An aspartate on a helix, one turn from an exposed leucine, marks this site on an alpha/beta hydrolase from Limosilactobacillus. A strand runs alongside, its backbone open to hydrogen bonding. The binder is a nanobody. Nothing here has been tested at the bench: the structures and all changes in binding are computed.

Target: MEKQITIKRDGLFLHSLIDIPDQDKFDLVILMHGFAADLGYTKNQILYDLTPALRQNGFGTLRFDFNGHGKSEGSLSEMTILNELADANAVLDFARQLKGVRNIYLLGHSQGSVIASLIAAYYPEVIAKLVLMSPAATLIDDARLGICQGSVYDPHHIPNTITVNQKTIGGFYFRIAQLLPLYELAKHYEGPVCLIHGTDDIIVNPSASLRYNDVYKNSILKLIPNCDHSYSNNVIRKQAINIVCDFLAN

Starting nanobody: QVQLVETGGGLVQTGGSLRLSCKASGRTSSIFLMGWFRQAPGKERDFVAKISSGGDYTTYADSVKGRFTISRDNASNMVYLLMNNLKPEDTAVYYCAAVTKLEYVRNGPPSYNYWGQGTQVTVSS

The two are predicted to dock like this:
Amino acid sequence: MEKQITIKRDGLFLHSLIDIPDQDKFDLVILMHGFAADLGYTKNQILYDLTPALRQNGFGTLRFDFNGHGKSEGSLSEMTILNELADANAVLDFARQLKGVRNIYLLGHSQGSVIASLIAAYYPEVIAKLVLMSPAATLIDDARLGICQGSVYDPHHIPNTITVNQKTIGGFYFRIAQLLPLYELAKHYEGPVCLIHGTDDIIVNPSASLRYNDVYKNSILKLIPNCDHSYSNNVIRKQAINIVCDFLAN
Amino acid sequence: QVQLVETGGGLVQTGGSLRLSCKASGRTSSIFLMGWFRQAPGKERDFVAKISSGGDYTTYADSVKGRFTISRDNASNMVYLLMNNLKPEDTAVYYCAAVTKLEYVRNGPPSYNYWGQGTQVTVSS
């Protein structure tokens, strides 16, 4: 049964949904959403649809809104990769103290995959498996070029704020992104990794997943034909969910 | 299906340059990755370079970094390997290869499911 909880990070409350199976011991999947998204509140969103499938396979699930997103506190104009790492660290600390949790798995989508890969790198002895769906590692290259989802700015004179898809993003987000040593850090996770990416993703080029796969020692890349960034087609989304469940159960 | 044909091999002196070409035909829209491999007599097929279908991601074997450049022309379905400062140890049969599989593990030959016939490169001292 899914339950609403809040998780505190430095006085900031993160809105979270937890679903623990009726078992003494269980494996837990922490799900992390992407840039300017949320934890998945409606049917046909990938994180929403993943939870019943994971529960049907006996997993507990924990998903949360990052600071400045969804129902969590904070402002999107103050969100950065660094404070999303702080959010995810607090959520992981909460998960590690739950009664009955055995293995902890991380799953990310888009920017949430970038966060998941970094948390796994910092906690390689804690994270038993890692799933990266459409990982938005191109955010680094985009920040160096002064591009974000169609918005353009001078990457050498970054404004205090930038409007992206009618939302205000702080310039500090882009300053951190320009210098993020993502692959140098991510490679320190040596546990099993499943990379999932649609061939038709026009938001994040599948080459981001190819590069992740090259730096990981224990990874597999699953490409899905005719699949977009958000897994919006119902049949294709079910295929992606089956890949996730198969990887985590075995 | 996909067919790959290499051209441009030959005899070249040490320090020289050569450009290999690989033409892809058939269901080329299914290709996610193209690569070059080489095989010297009595040795296994070794990775040389790869390029993503969009051309935005390339990787090289350490032994050829700074000397070889992989590139592509999507309009003509061509992939090129420009080989500069050639050495006798670069002597091998060079193979063009492609990945159309939905599962890709790493740079090893098992991930590449289409191969050309190969073109000989001989570097003389």

Numbering is sequential along each chain, not by an antibody scheme, so residues above 125 always belong to the target. The aspartate is D214 and the leucine L210. The nanobody's CDR1 and CDR2 meet the helix, while CDR3 follows the strand from I220 to L223. Each mutant is made from, and compared with, the incumbent, the best design so far.

## Mutant 1

What do L33I in CDR1 and R106K in CDR3 do together?

Prediction: Binding is stronger, and this mutant becomes the incumbent. I33 touches L210, as the leucine did. K106 keeps the arginine's hydrogen bond to the Y216 backbone and trades the D214 backbone for that of N213. Neither conservative change can be credited alone.

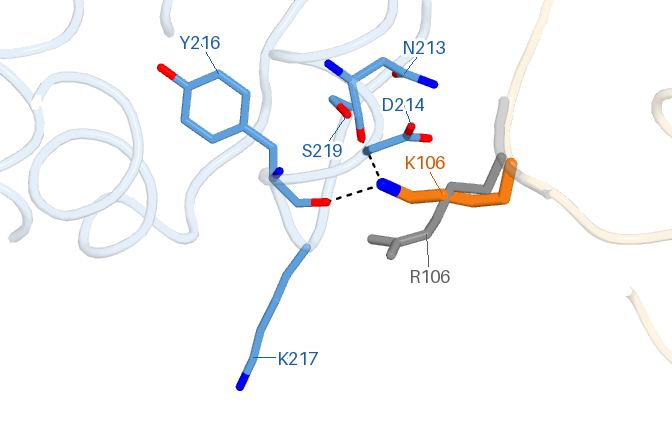
R106K near target N213, D214 and Y216, with the old side chain gray, the new one orange and target residues blue. The close-ups each come from a single predicted structure, whose polar contacts are dashed; the text counts only contacts that most of the models share.

## Mutant 2

How does CDR2 take S52R with Y57W?

Prediction: The pair greatly impairs binding. S52 only grazed the helix, but Y57 lay against L210, R211 and D214 and hydrogen-bonded to D214. The enlarged loop cannot be placed reliably, so its new contacts are unknown.

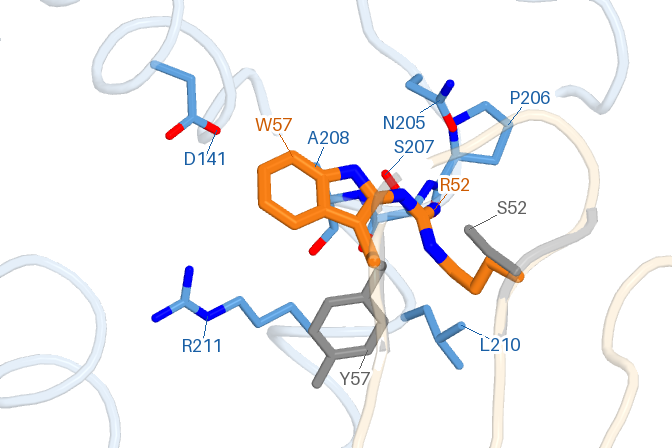
Y57W and S52R laid onto the earlier pose, near target S207, L210 and R211.

## Mutant 3

What about F32E in CDR1 with L102F in CDR3?

Prediction: Binding is much weaker. F102 keeps its backbone bond to L223 and reaches as far as I243. E32 touches T199 and L223 but leaves L210 and L221, which the ring covered. A carboxylate may suit these leucines poorly, though either mutation could be responsible.

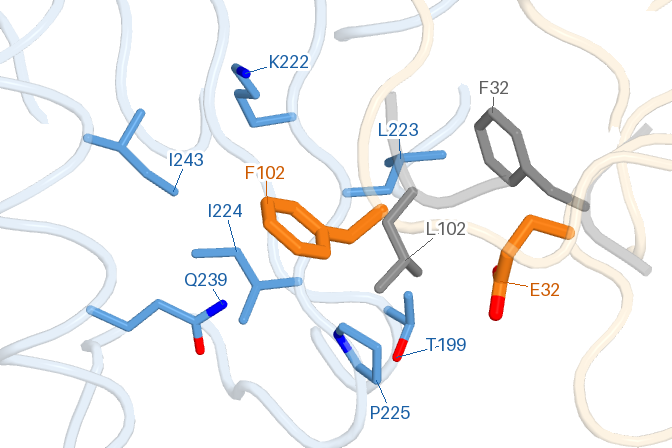
L102F and F32E near target T199, L223, P225 and I243.

## Mutant 4

Suppose Y57Q is combined with K101F, in CDR3?

Prediction: Binding falls sharply, and no dependable pose emerges. K101 only brushed L223, so losing the tyrosine's broad contact with the helix is the likelier cause.

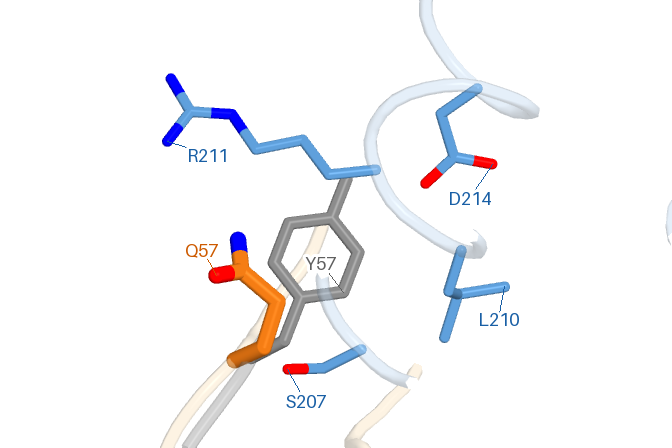
Y57Q laid onto the earlier pose, beside target L210, R211 and D214.

## Mutant 5

How do two aliphatic replacements, F32L and S52I, fare?

Prediction: They impair binding severely. I52 rests against S207 and L210, and G54 gains a backbone hydrogen bond to N205. Meanwhile L32 gives up L210 and L221 for T199, and D56 loses its bond to S207.

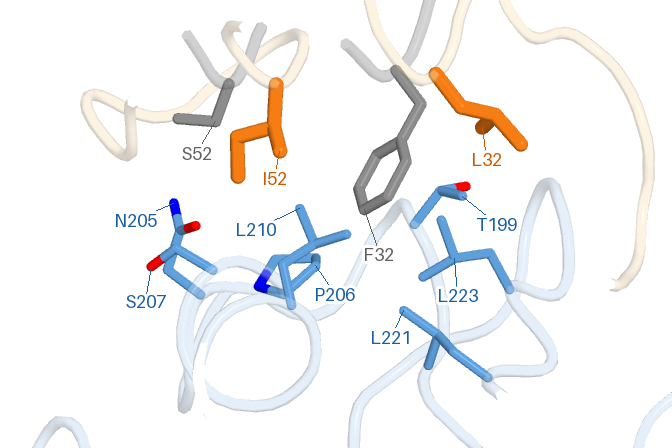
F32L and S52I near target T199, S207, L210 and L223.

## Mutant 6

And F32L by itself?

Prediction: Binding is again far weaker. L32 touches T199 and L223, without the ring's reach to L210 and L221. This mutation suffices for a large loss, so the previous result says little about S52I.

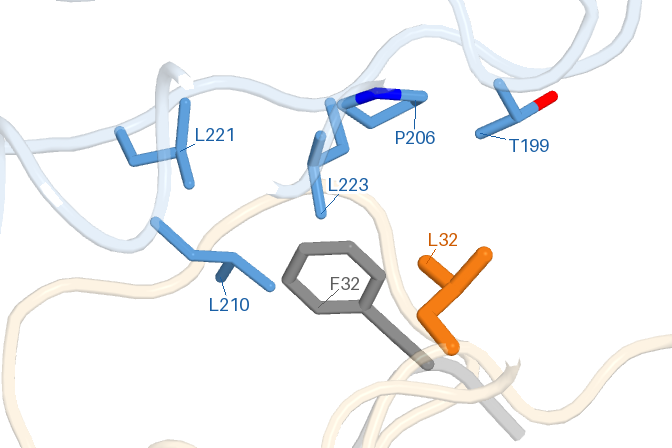
F32L among target T199, L210, L221 and L223.

## Mutant 7

What happens with K106W?

Prediction: A large loss of binding follows. The lysine donated hydrogen bonds to the N213 and Y216 backbone, while tryptophan finds no lasting contact. The carbonyls at this helix end probably favor a flexible, positively charged donor.

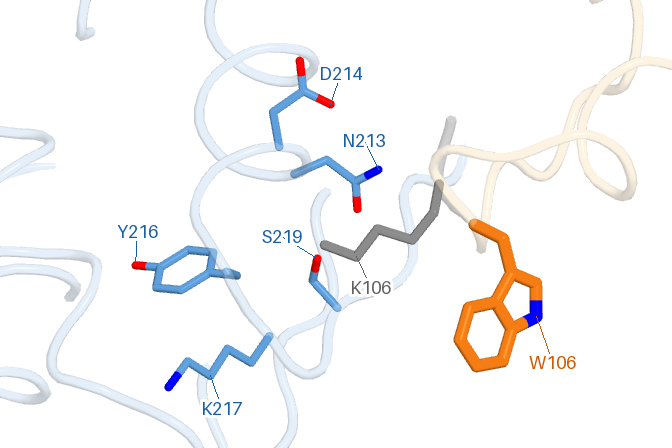
K106W near target N213, Y216 and K217.

## Mutant 8

What does Y57T do alone?

Prediction: It weakens binding greatly and leaves the pose uncertain. Threonine has a hydroxyl too, but is presumably too short to cover L210 and R211 while reaching D214.

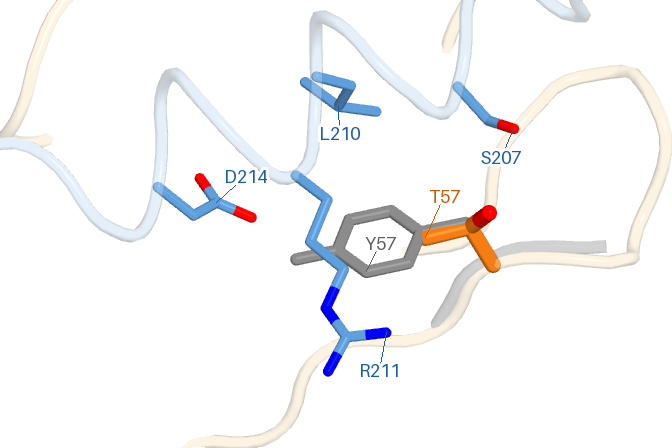
Y57T laid onto the earlier pose, facing target L210, R211 and D214.

## Mutant 9

Where does S52L with Y57N lead?

Prediction: Binding is far weaker, with no trustworthy pose. Asparagine can form hydrogen bonds but lacks the ring that lay along the helix. That omission could explain the result whatever L52 does.

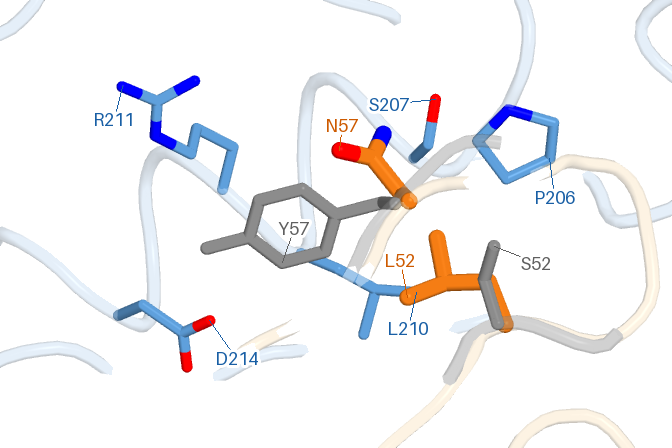
Y57N and S52L near target S207, L210 and D214.

## Mutant 10

What comes of S52F?

Prediction: Binding is about the same, and the incumbent stays. The ring covers P206, S207 and L210, where serine hardly reached, and G54 bonds to N205. The D56 bond to S207 and the F32 contact with L221 disappear, so gains and losses may cancel.

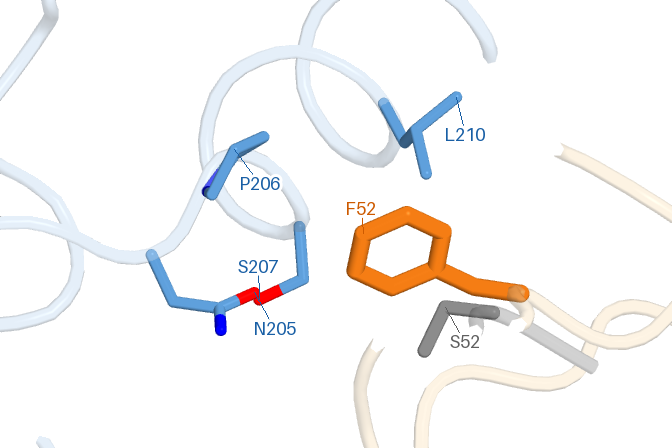
S52F beside target P206, S207 and L210.

## Mutant 11

What if S52L is paired with K101E?

Prediction: The combination badly impairs binding. L52 meets S207 and L210, E101 makes no persistent contact, and F32 shifts off L210 and L221. The charge reversal may disturb the neighboring loops, but it is not tested alone.

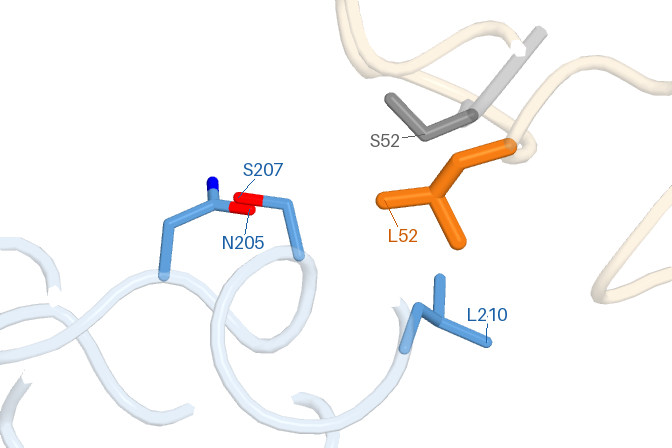
S52L near target N205, S207 and L210.

## Mutant 12

How does F32K compare?

Prediction: Binding improves, making this the incumbent. Like glutamate and leucine here, lysine touches T199 and L223 and leaves L210 and L221, so that departure cannot by itself explain the earlier losses. Lysine also hydrogen-bonds to the L223 backbone, which may be its advantage.

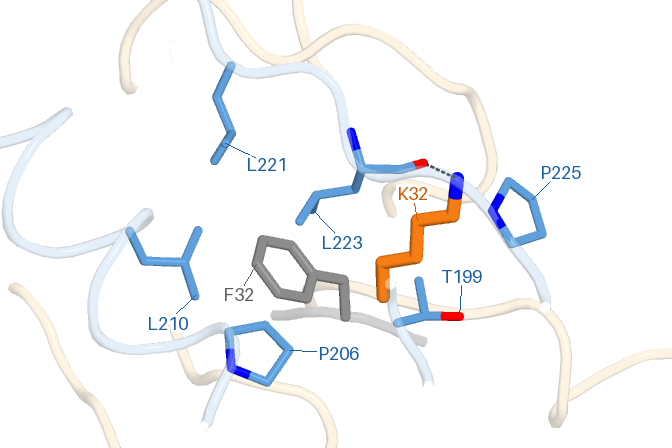
F32K near target T199, L221 and L223.

## Mutant 13

What follows from Y57H with V105P, in CDR3?

Prediction: Binding drops steeply, and the model cannot settle on a pose. Histidine is shorter than the tyrosine that reached D214. V105 touched I220 and bonded to N213 through its backbone, and proline has no amide hydrogen to offer. Either change could matter.

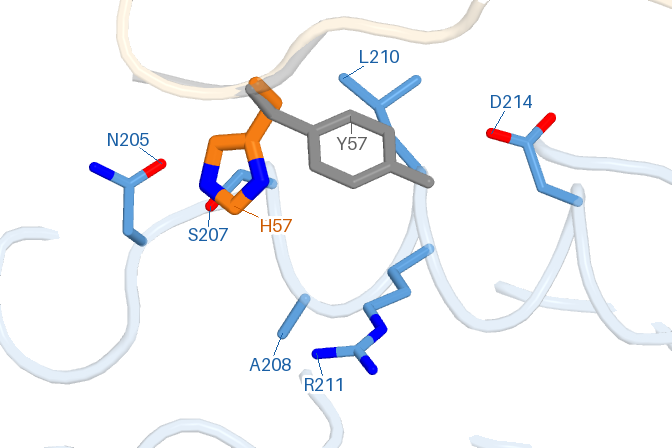
Y57H laid onto the earlier pose, near target S207, L210, R211 and D214.

## Mutant 14

Consider Y57I with Y104V: what is the effect?

Prediction: Binding is much weaker, and the placement is unreliable. Isoleucine cannot hydrogen-bond to D214 through its side chain, and valine offers less surface at 104, where tyrosine lay against L221. Their shares of the loss cannot be separated.

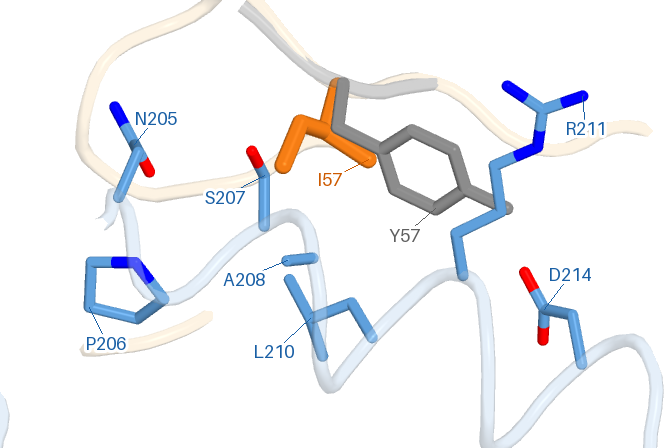
Y57I laid onto the earlier pose, near target L210, R211 and D214.

## Mutant 15

What do S52L and L102I give?

Prediction: Stronger binding, and a new incumbent. L52 covers P206, S207 and L210, which K50 and Y104 now touch as well. I102 keeps the backbone bond to L223 and exchanges I224 for P225. Fuller burial of L210 may outweigh the hydrogen bonds lost by K32 and D56, but neither mutation is isolated.

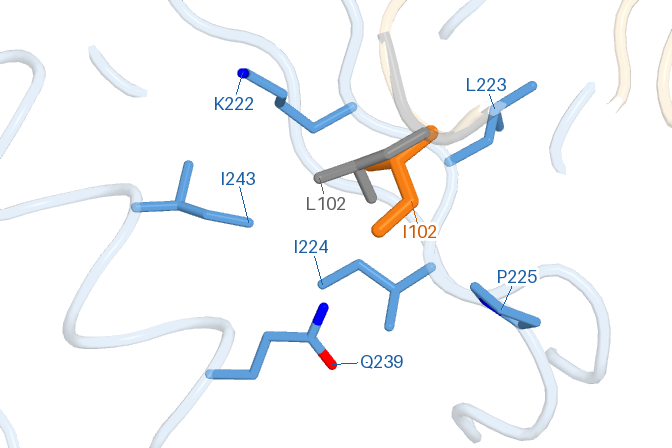
L102I beside target K222, L223 and P225.

## Mutant 16

What does Y104L change?

Prediction: Binding is greatly impaired. Leucine preserves the contact and backbone bond with L221 but misses L210, as do I33 and K50 in this mutant. The ring probably helps hold strand and helix contacts together.

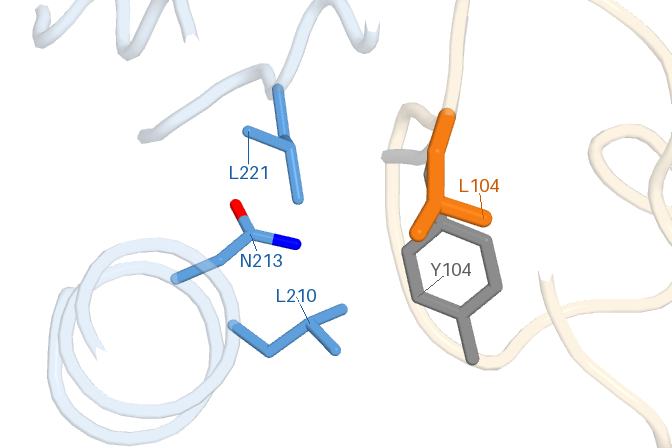
Y104L near target L210, N213 and L221.

## Mutant 17

What is the effect of K106T?

Prediction: Binding is far weaker, with no credible pose. In the incumbent, lysine hydrogen-bonds to the backbone of Y216 and K217. Threonine is uncharged and probably too short to do so.

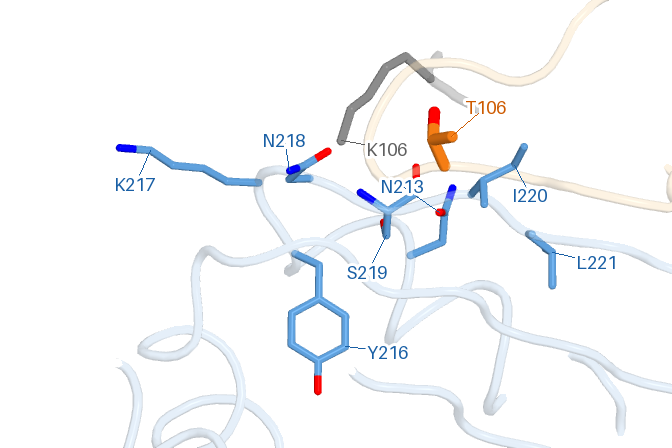
K106T laid onto the earlier pose, near target N213, Y216 and K217.

## What the target favors

The best design is mutant 15, carrying F32K, L33I, S52L, L102I and R106K. Its modelled interface is confident, and its predicted binding is much stronger than the starting nanobody's.

Final nanobody: QVQLVETGGGLVQTGGSLRLSCKASGRTSSIKIMGWFRQAPGKERDFVAKILSGGDYTTYADSVKGRFTISRDNASNMVYLLMNNLKPEDTAVYYCAAVTKIEYVKNGPPSYNYWGQGTQVTVSS

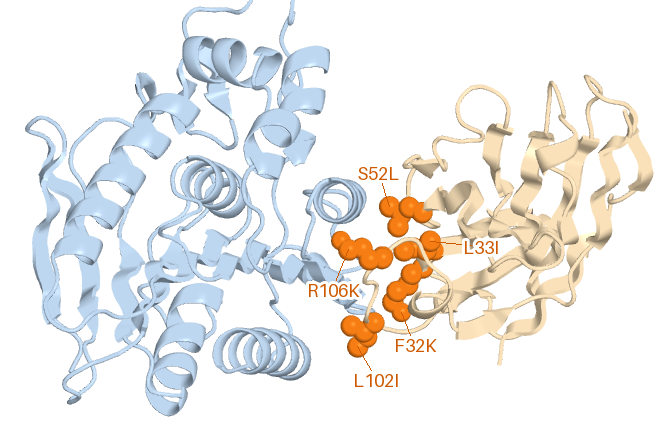
The final complex, with the target pale blue, the binder pale orange and the side chains that differ from the start as orange spheres.

On the helix, the predictions favor tyrosine at binder position 57, lying along S207, L210 and R211 and bonding to D214. K50, T59 and N107 supply further polar partners for that aspartate. I33, L52 and Y104 give L210 a hydrophobic cover, although bulk alone at 52 brings no predicted gain.

Along the strand, they favor a CDR3 that pairs its backbone with L223 and L221 through I102 and Y104, with E103 forming a salt bridge to K222. Lysine suits position 32, beside T199 and L223, and position 106, where a long, positive donor reaches the backbone around Y216.

The clearest changes to avoid are leucine at 32 or 104, and tryptophan or threonine at 106. Y57 is best left alone: every mutant replacing it is predicted to bind far more weakly, though only threonine is tested on its own.